# Fitting a nanobody to an acidic, partly hydrophobic surface

The site on this bacterial SRPBCC family protein posed a mixed chemical problem. Hydrophobic side chains lay where a helix met a loop, acidic residues lay around them, and a glycine-rich stretch offered little but backbone. A nanobody had to cover the nonpolar patch while accommodating the polar groups nearby.

Target sequence: MLTKQPIAKKLNVSADVVWKVVRNIGRLDVWFPIIETCRVEGEGAGALRYMTVAGGGEIRDTIEEIDDVTMRLTYLRPLSPFPVTYYKGTVEVFKSYDGLAIVVWTIDFESEPEDAASVAELVRSAISDGIDGMERDLRGA

Starting nanobody: QLQLVESGGGLVQAGGSMRLSCAASRNISFLTMGWHRQAPGKQRELVAKILGFSTKYADSVKGRFTISRDNTKNTVYLQMNSLKVEDTAVYYCAAEVDTLGRFYWGQGTQVTVSS

In silico complex, binder last:
Amino acid sequence: MLTKQPIAKKLNVSADVVWKVVRNIGRLDVWFPIIETCRVEGEGAGALRYMTVAGGGEIRDTIEEIDDVTMRLTYLRPLSPFPVTYYKGTVEVFKSYDGLAIVVWTIDFESEPEDAASVAELVRSAISDGIDGMERDLRGA
Amino acid sequence: QLQLVESGGGLVQAGGSMRLSCAASRNISFLTMGWHRQAPGKQRELVAKILGFSTKYADSVKGRFTISRDNTKNTVYLQMNSLKVEDTAVYYCAAEVDTLGRFYWGQGTQVTVSS
């Protein structure tokens, strides 16, 4: 079963500043609350990202695309603590009418039907907290 | 590193009830948590697992066992009702690390059901 879970938030930080954080793929452990460790091999498209989450779950990402013109980043997650067979993240930064950022973070995943609602809610919660953490880091750091 | 500590095991008469607890040293709200058991001379088998609000049970325990959790206490529970002698085993708490089938395990707690 294929599921799409978007999360969208407006931040009180300029879009250009937010994009610099989003494109810096190796710092999630600094601002994303459930990420405990983060390291990267390589840079840009094709980079490998290795993370641990709260409780010791393991994540491995491949960065698919970083587009500075559209402020869009995509990644695949071949290794996840969630029971998924496919997982793709898309992070997009838009300029609002006032120049402040709108972040849209969309997860596409494939799972057994009985797992889909639980995974979607966990993803929504984690990413919602993640975007809030990004804003706090940028405003309170 | 995640540490899991089971408690609540012991001796119980057939038809009785028992509740197992698993205390985790860290936040487990984003992990699949489960109970497994190993009877003498048998392989370890899944009893129940929980992810978010989704639960799954082995056929042998459906309707008798209930897995639940309290994320504010980082604790997972197994309520076991209508116990049978066949439920005698060491019960292990498990956390799934990833989709490759890796787990963190507790040390286990003995449950003995007497006739």
């Amino acid at each position: 079963m294929l599921t799409k879970q978007p999360i969208a938030k407006k931040l009180n930080v300029s879009a250009d500043v937010v994009w610099k954080v989003v494109r810096n793929i190796g710092r999630l452990d600094v601002w994303f609350p459930i990420i405990e460790t983060c390291r990267v091999e390589g840079e840009g498209a094709g980079a490998l990202r290795y993370m641990t989450v709260a409780g010791g779950g393991e994540i491995r990402d491949t960065i698919e695309e970083i587009d500075d013109v559209t402020m869009r980043l995509t990644y695949l997650r071949p290794l996840s603590p969630f029971p998924v067979t496919y997982y793709k993240g898309t992070v997009e930064v838009f300029k609002s009418y006032d120049g402040l950022a709108i972040v849209v973070w969309t997860i596409d995943f494939e799972s057994e039907p009985e797992d889909a609602a639980s995974v979607a809610e966990l993803v929504r919660s984690a990413i919602s907290d993640g975007i809030d953490g990004m804003e706090r880091d940028l405003r309170g750091a | 590193q995640l540490q899991l500590v089971e408690s609540g095991g012991g001796l119980v008469q057939a038809g009785g009830s028992m509740r197992l607890s698993c205390a985790a040293s860290r936040n487990i709200s984003f992990l699949t948590m489960g109970w497994h058991r190993q009877a003498p001379g048998k392989q370890r088998e899944l009893v129940a697992k929980i992810l978010g609000f989704s639960t799954k049970y082995a056929d042998s325990v459906k309707g008798r066992f209930t897995i639940s959790r309290d994320n504010t206490k980082n604790t997972v529970y197994l309520q076991m009702n209508s116990l049978k002698v066949e439920d005698t085993a060491v019960y292990y708490c498990a956390a799934e690390v990833d989709t490759l089938g890796r787990f963190y395990w507790g040390q286990g707690t003995q449950v003995t059901v007497s006739s």

All structures and binding outcomes here came from a structure prediction model, and none was measured experimentally. Numbering runs sequentially along each chain, not by an antibody scheme, and residues belong to the binder unless identified as the target's.

In the starting model, CDR1 reached target I34, G55 and L122, CDR2 lay along the helix around target S118, and CDR3 paired with the backbone of target E58 and S80. Each mutant was compared with the working design, the best found up to that point.

## 1. L51F, G52Y, R102L

Combining L51F, G52Y and R102L gave a far poorer predicted binder, and the starting design was kept. Originally, L51 rested against target P83 and L122, G52 grazed the helix, and R102 formed a salt bridge with target E58. The model could not place the mutant reliably. Tyrosine may have crowded the helix, but no substitution could be blamed individually.

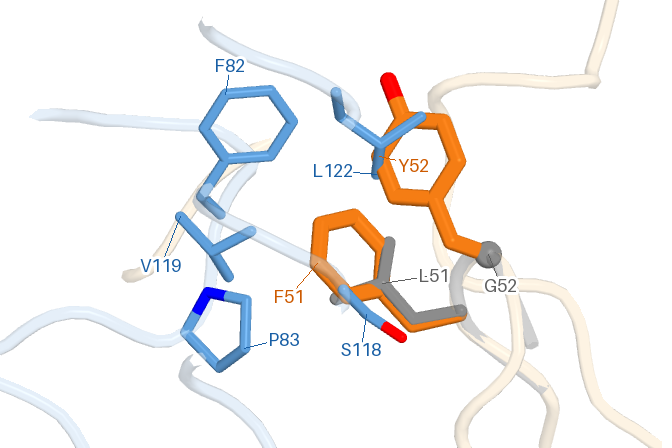
L51F and G52Y are laid onto the earlier pose near target F82, P83, S118 and L122, with old side chains gray, new ones orange and target residues blue. Each close-up shows one of several predicted models, with close polar atoms joined by dashes; a bond that most other predictions lack is treated as absent in the text.

## 2. S29R, L51F, F53H, L100R

With S29R, L51F, F53H and L100R, computed binding went up, and this mutant became the working design. F51 kept leucine's packing partners and also pressed against target F82, S118 and V119, suggesting that the ring filled the hydrophobic patch more fully. Where S29 had only brushed target L122, R29 lay against it and hydrogen-bonded to target S125.

H53 lost phenylalanine's packing on target A117 and S118 but kept its backbone hydrogen bond. R100 still touched target L79, though near the like charge of target R60, and N27 loosened from target A54 and G55. The gain belonged to the combination.

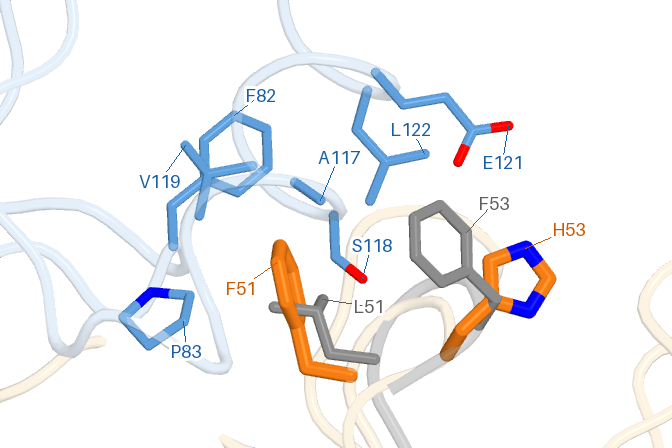
L51F and F53H are shown with target F82, P83, A117, S118, V119 and L122.

## 3. H53S, V97A, R100E

H53S, V97A and R100E left predicted affinity about the same and were not adopted. S53 added a hydrogen bond to target S118, and E100 turned the repulsion from target R60 into a salt bridge. A97 kept the backbone bond to target E58 but lost valine's packing, while the R102 salt bridge also disappeared. These gains and losses may have cancelled.

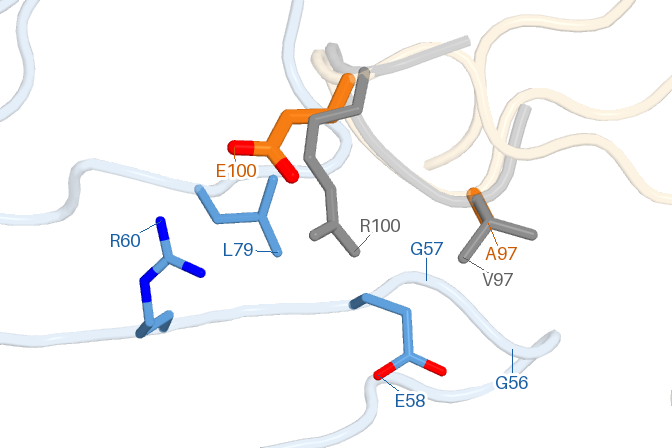
V97A and R100E appear beside target E58, R60 and L79.

## 4. N27M, F51R, G52V, D98N

The mutant carrying N27M, F51R, G52V and D98N was much less likely to bind, by the model, and was discarded. No dependable complex emerged. N27 and G52 had made only glancing contact, and D98 had leaned on target L79, whereas F51 had occupied the hydrophobic patch. Placing a charge there was a plausible cause, though not an isolated one.

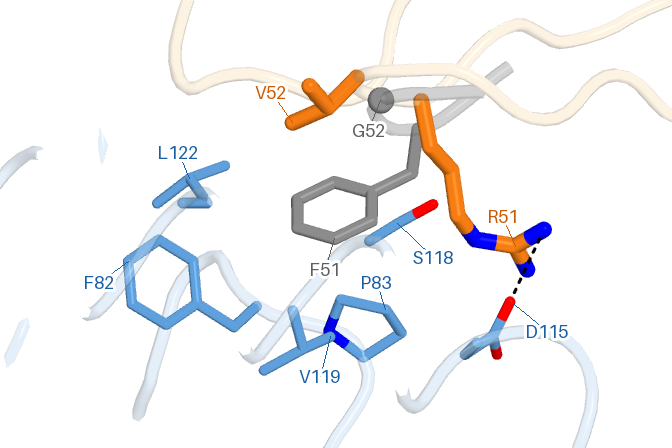
F51R and G52V are shown with target F82, P83, S118 and L122.

## 5. L31D, S54R, R102K, Y104L

Computed binding fell sharply with L31D, S54R, R102K and Y104L, so the working design stood. Beforehand, L31 and Y104 had covered target G55 and G56, S54 had hydrogen-bonded to target D115, and R102 had paired with target E58. Arginine at 54 might seem suited to its acidic neighbours, but without a trustworthy pose its effect could not be read.

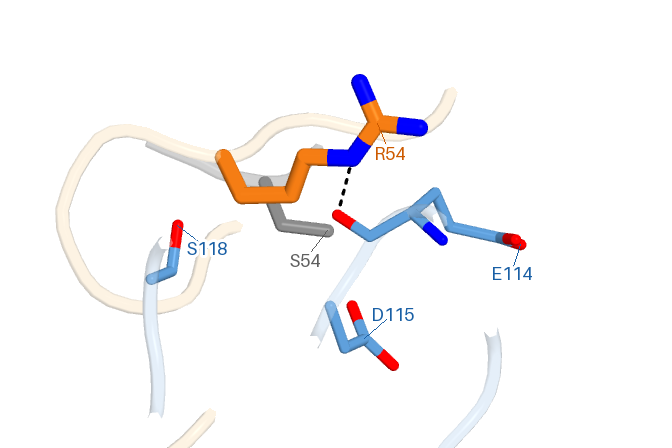
S54R is shown near target E114, D115 and S118.

## 6. V97Y

V97Y alone was expected to reduce affinity and was dropped. Like valine, tyrosine packed against target E58 and shared a backbone hydrogen bond with it. Elsewhere, L31 lost contact with target G55 while N27 gained contact with target A54. The larger ring may have shifted CDR1, though the contacts did not clearly explain the loss.

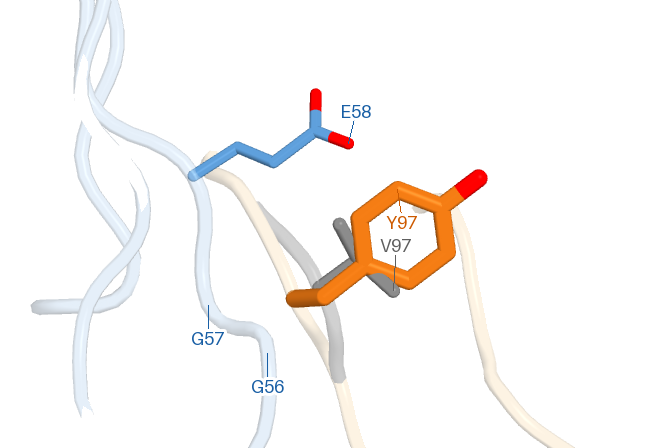
V97Y appears alongside target G56, G57 and E58.

## 7. L31F, F51R, D98S

L31F, F51R and D98S produced a much poorer predicted binder, which was set aside. The old side chains had touched target G55, the hydrophobic patch and target L79, respectively, but the new arrangement was uncertain. A second steep loss involving F51R strengthened the suspicion that the patch disfavoured charge.

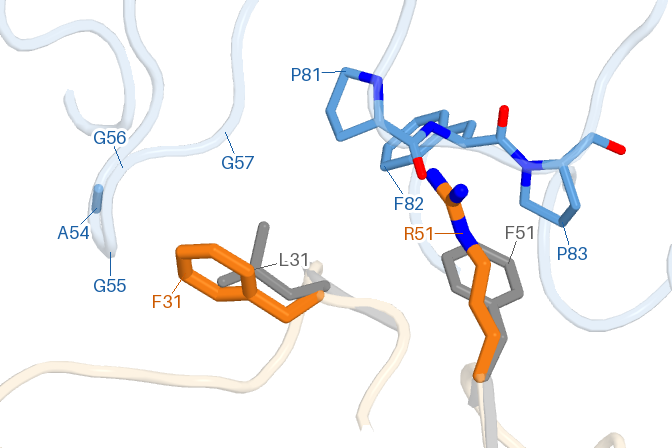
F51R and L31F are laid onto the earlier pose near target G55, P81, F82 and P83.

## 8. F30M, L31T, V97W, Y104S

Together, F30M, L31T, V97W and Y104S were expected to reduce affinity greatly, and none was kept. M30 retained much of phenylalanine's packing but no longer reached target I34. The shorter T31 and S104 lost touch with target G55 and G56. W97 lay across the glycine-rich stretch and gave up the backbone bond to target E58, perhaps because its bulk displaced the main chain.

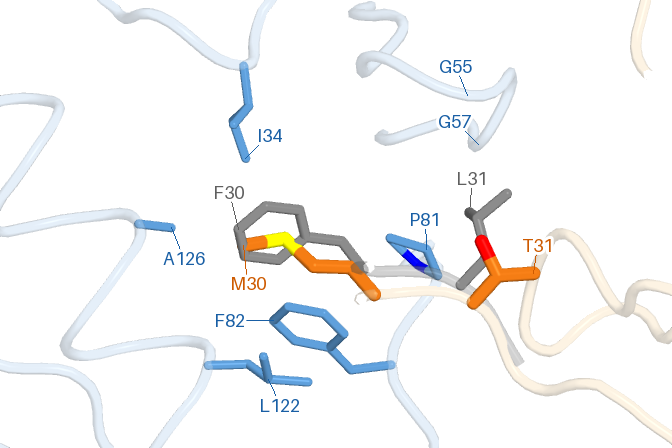
F30M and L31T are shown with target I34, G55, F82, L122 and A126.

## 9. T99N

The single substitution T99N made a better predicted binder and entered the working design. N99 preserved the main-chain hydrogen bond to target S80, packed against that residue, and added side-chain hydrogen bonds to the backbone of target S80 and V84. Asparagine's amide reaches farther than threonine's hydroxyl and carries a separate donor and acceptor, which probably suited this loop's exposed backbone.

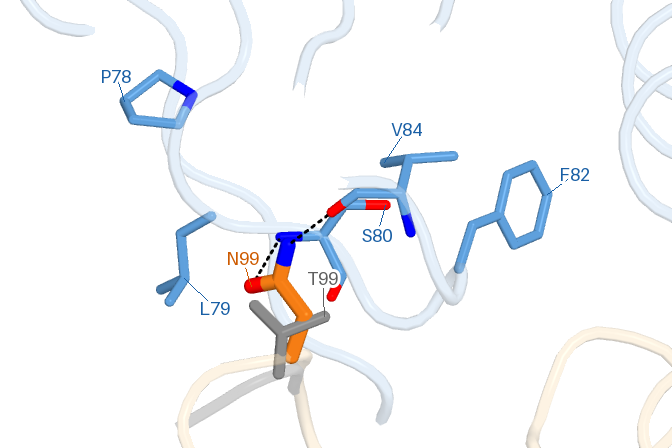
T99N is shown beside target L79, S80, F82 and V84.

## 10. H53T, D98N, N99T, R100E

Computed binding held roughly level with H53T, D98N, N99T and R100E, so the working design stayed. T53 added a hydrogen bond to target S118, N98 replaced repulsion from target E58 with a hydrogen bond, and E100 paired with target R60. However, T99 lost the link to target V84, and Y104 left target G56. Better charge matching may have offset the removal of N99.

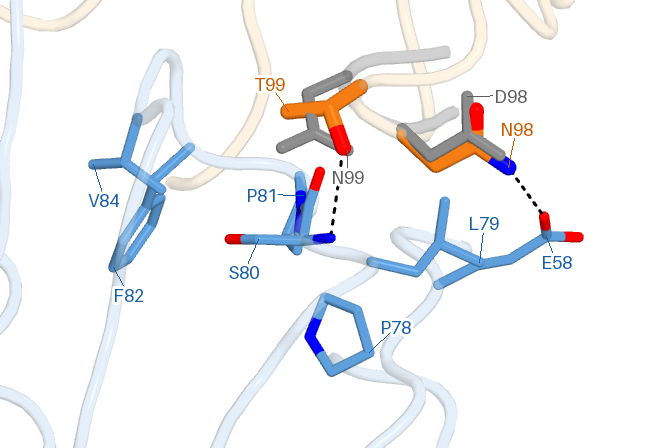
N99T and D98N appear with target E58, L79, S80 and V84.

## 11. I28V, V97H, Y104S

I28V, V97H and Y104S were expected to enhance affinity, and all were carried forward. H97 kept the backbone bond to target E58, while packing against target G56 and hydrogen-bonding to its backbone. It thereby took over the contacts of Y104, whose serine replacement made no lasting contact. Position 28 remained off the interface, and H53 gained a hydrogen bond to target E121.

Histidine may have offered a polar ring small enough to fit where tyrosine and tryptophan had fared poorly, but it was not tested alone.

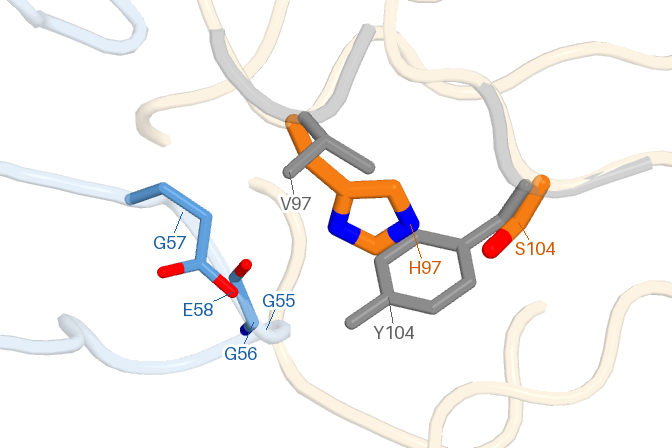
V97H and Y104S are shown with target G55, G56, G57 and E58.

## 12. R29K

R29K made little difference to predicted affinity, and arginine was retained. Lysine still lay against target L122 but lacked the hydrogen bond to target S125. That bond therefore seemed to contribute little, and either long side chain could supply the packing.

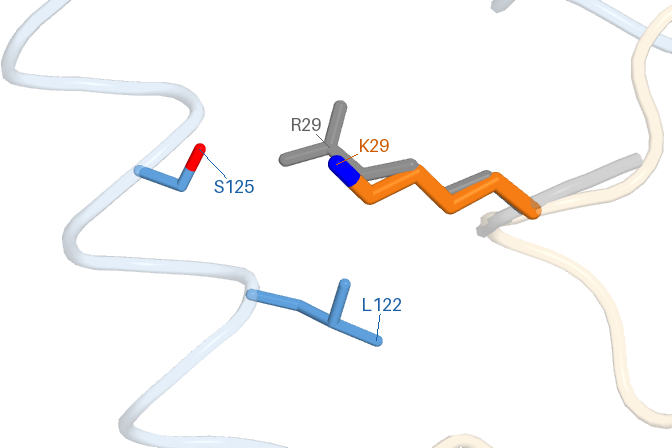
R29K appears next to target L122 and S125.

## 13. G52E

G52E made the nanobody less likely to bind, by the model, and was rejected. Glycine had scarcely met the helix, whereas glutamate pressed against target S118, E121 and L122, bringing its carboxylate near that of target E121. L31 and S54 gained contacts, but N99 lost its packing on target S80. Repulsion or crowding probably outweighed the added contact.

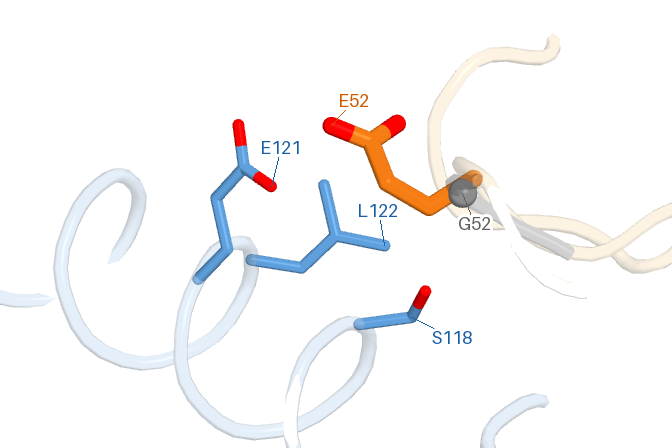
G52E is shown with target S118, E121 and L122.

## 14. F51E, S54Q, H97L, R100E

A large drop in computed binding followed F51E, S54Q, H97L and R100E, leaving the working design unchanged. The model found no convincing placement. The substitutions put at risk the hydrogen bonds from S54 to target E114 and D115, and from H97 to target G56. R100E had been tolerated in other combinations, so a likelier cause was the carboxylate replacing F51 in the hydrophobic patch.

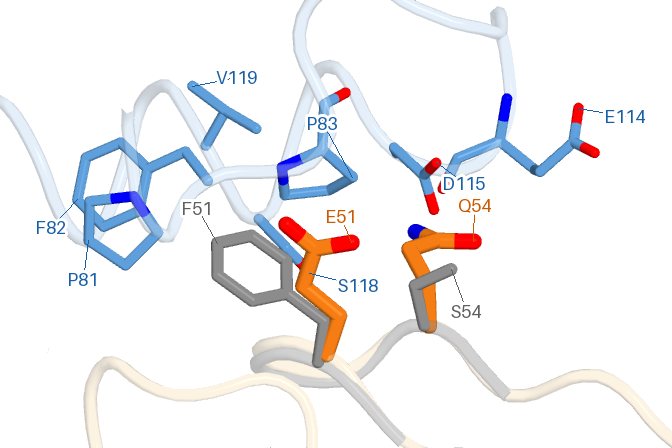
F51E and S54Q are laid onto the earlier pose near target F82, P83, E114, D115 and V119.

## 15. T32W, F51I, H53D

The mutant with T32W, F51I and H53D was a poorer predicted binder and was not kept. W32 reached target P83, where threonine had only skimmed target P81. I51 stayed on the patch but lost the ring's contacts with target S118 and V119, and D53 lost histidine's hydrogen bond to target E121. N99 also loosened from target S80. A weaker hold on the helix may have contributed.

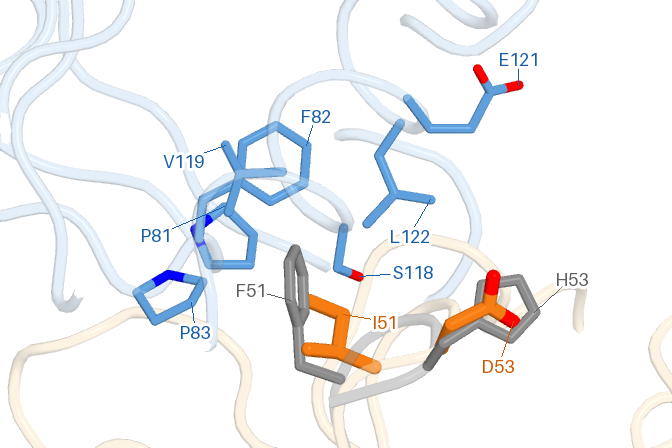
F51I and H53D appear with target F82, P83, S118, V119 and E121.

## 16. R29L, D98G, R102Y

Computed binding went down with R29L, D98G and R102Y, and they were not adopted. L29 still touched target L122 and gained a backbone bond to target G55, but lost the bond to target S125. G98 surrendered the packing on target L79, and Y102 offered nothing in place of the salt bridge to target E58. A more flexible, less anchored CDR3 was one possible explanation.

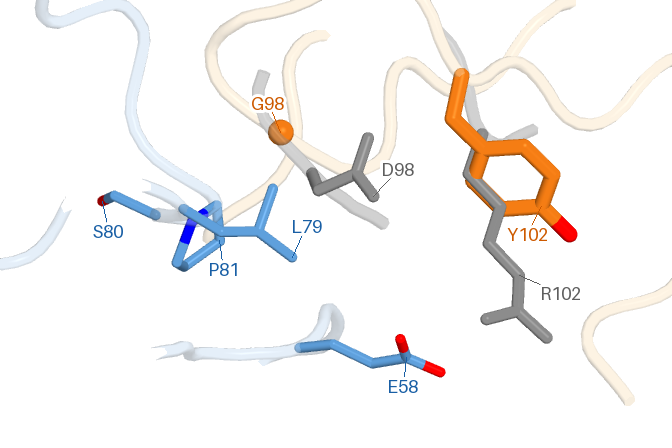
D98G and R102Y are shown with target E58, L79, S80 and P81.

## What this target wants from a binder

The best design was mutant 11, a far better predicted binder than the start, with a confidently modelled interface. It carried I28V, S29R, L51F, F53H, V97H, T99N, L100R and Y104S.

Final nanobody: QLQLVESGGGLVQAGGSMRLSCAASRNVRFLTMGWHRQAPGKQRELVAKIFGHSTKYADSVKGRFTISRDNTKNTVYLQMNSLKVEDTAVYYCAAEHDNRGRFSWGQGTQVTVSS

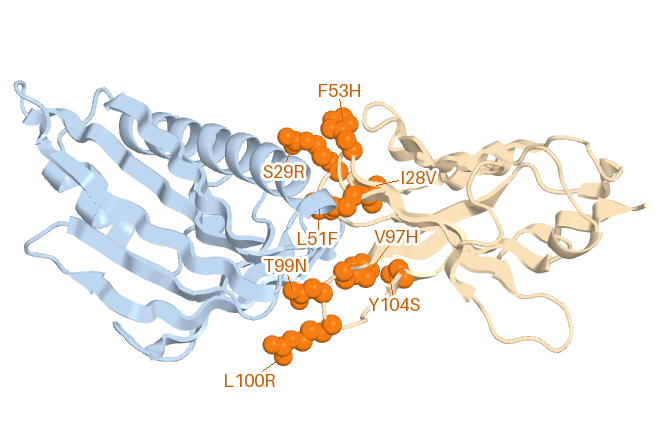
The whole final complex shows the target in pale blue and the binder in pale orange, with side chains that differ from the start as orange spheres.

The predictions favoured an aromatic centre, with F30 and F51 covering the patch around target F82 and L122. Around it, they favoured modest polar side chains that bonded to target backbone: N99, the only gain traced to a single substitution, and probably H97. Either arginine or lysine served at 29. R26, K56 and R102 met the acidic rim, while H53 and S54 hydrogen-bonded along the helix, although their separate contributions were not established. Position 53 also accepted serine or threonine, and position 100 either charge, within the combinations tried.

The predictions argued against charge at 51, replacing G52, and tyrosine or tryptophan at 97. Of these warnings, only G52E and V97Y rested on single substitutions, and the rest were inferred from combined changes.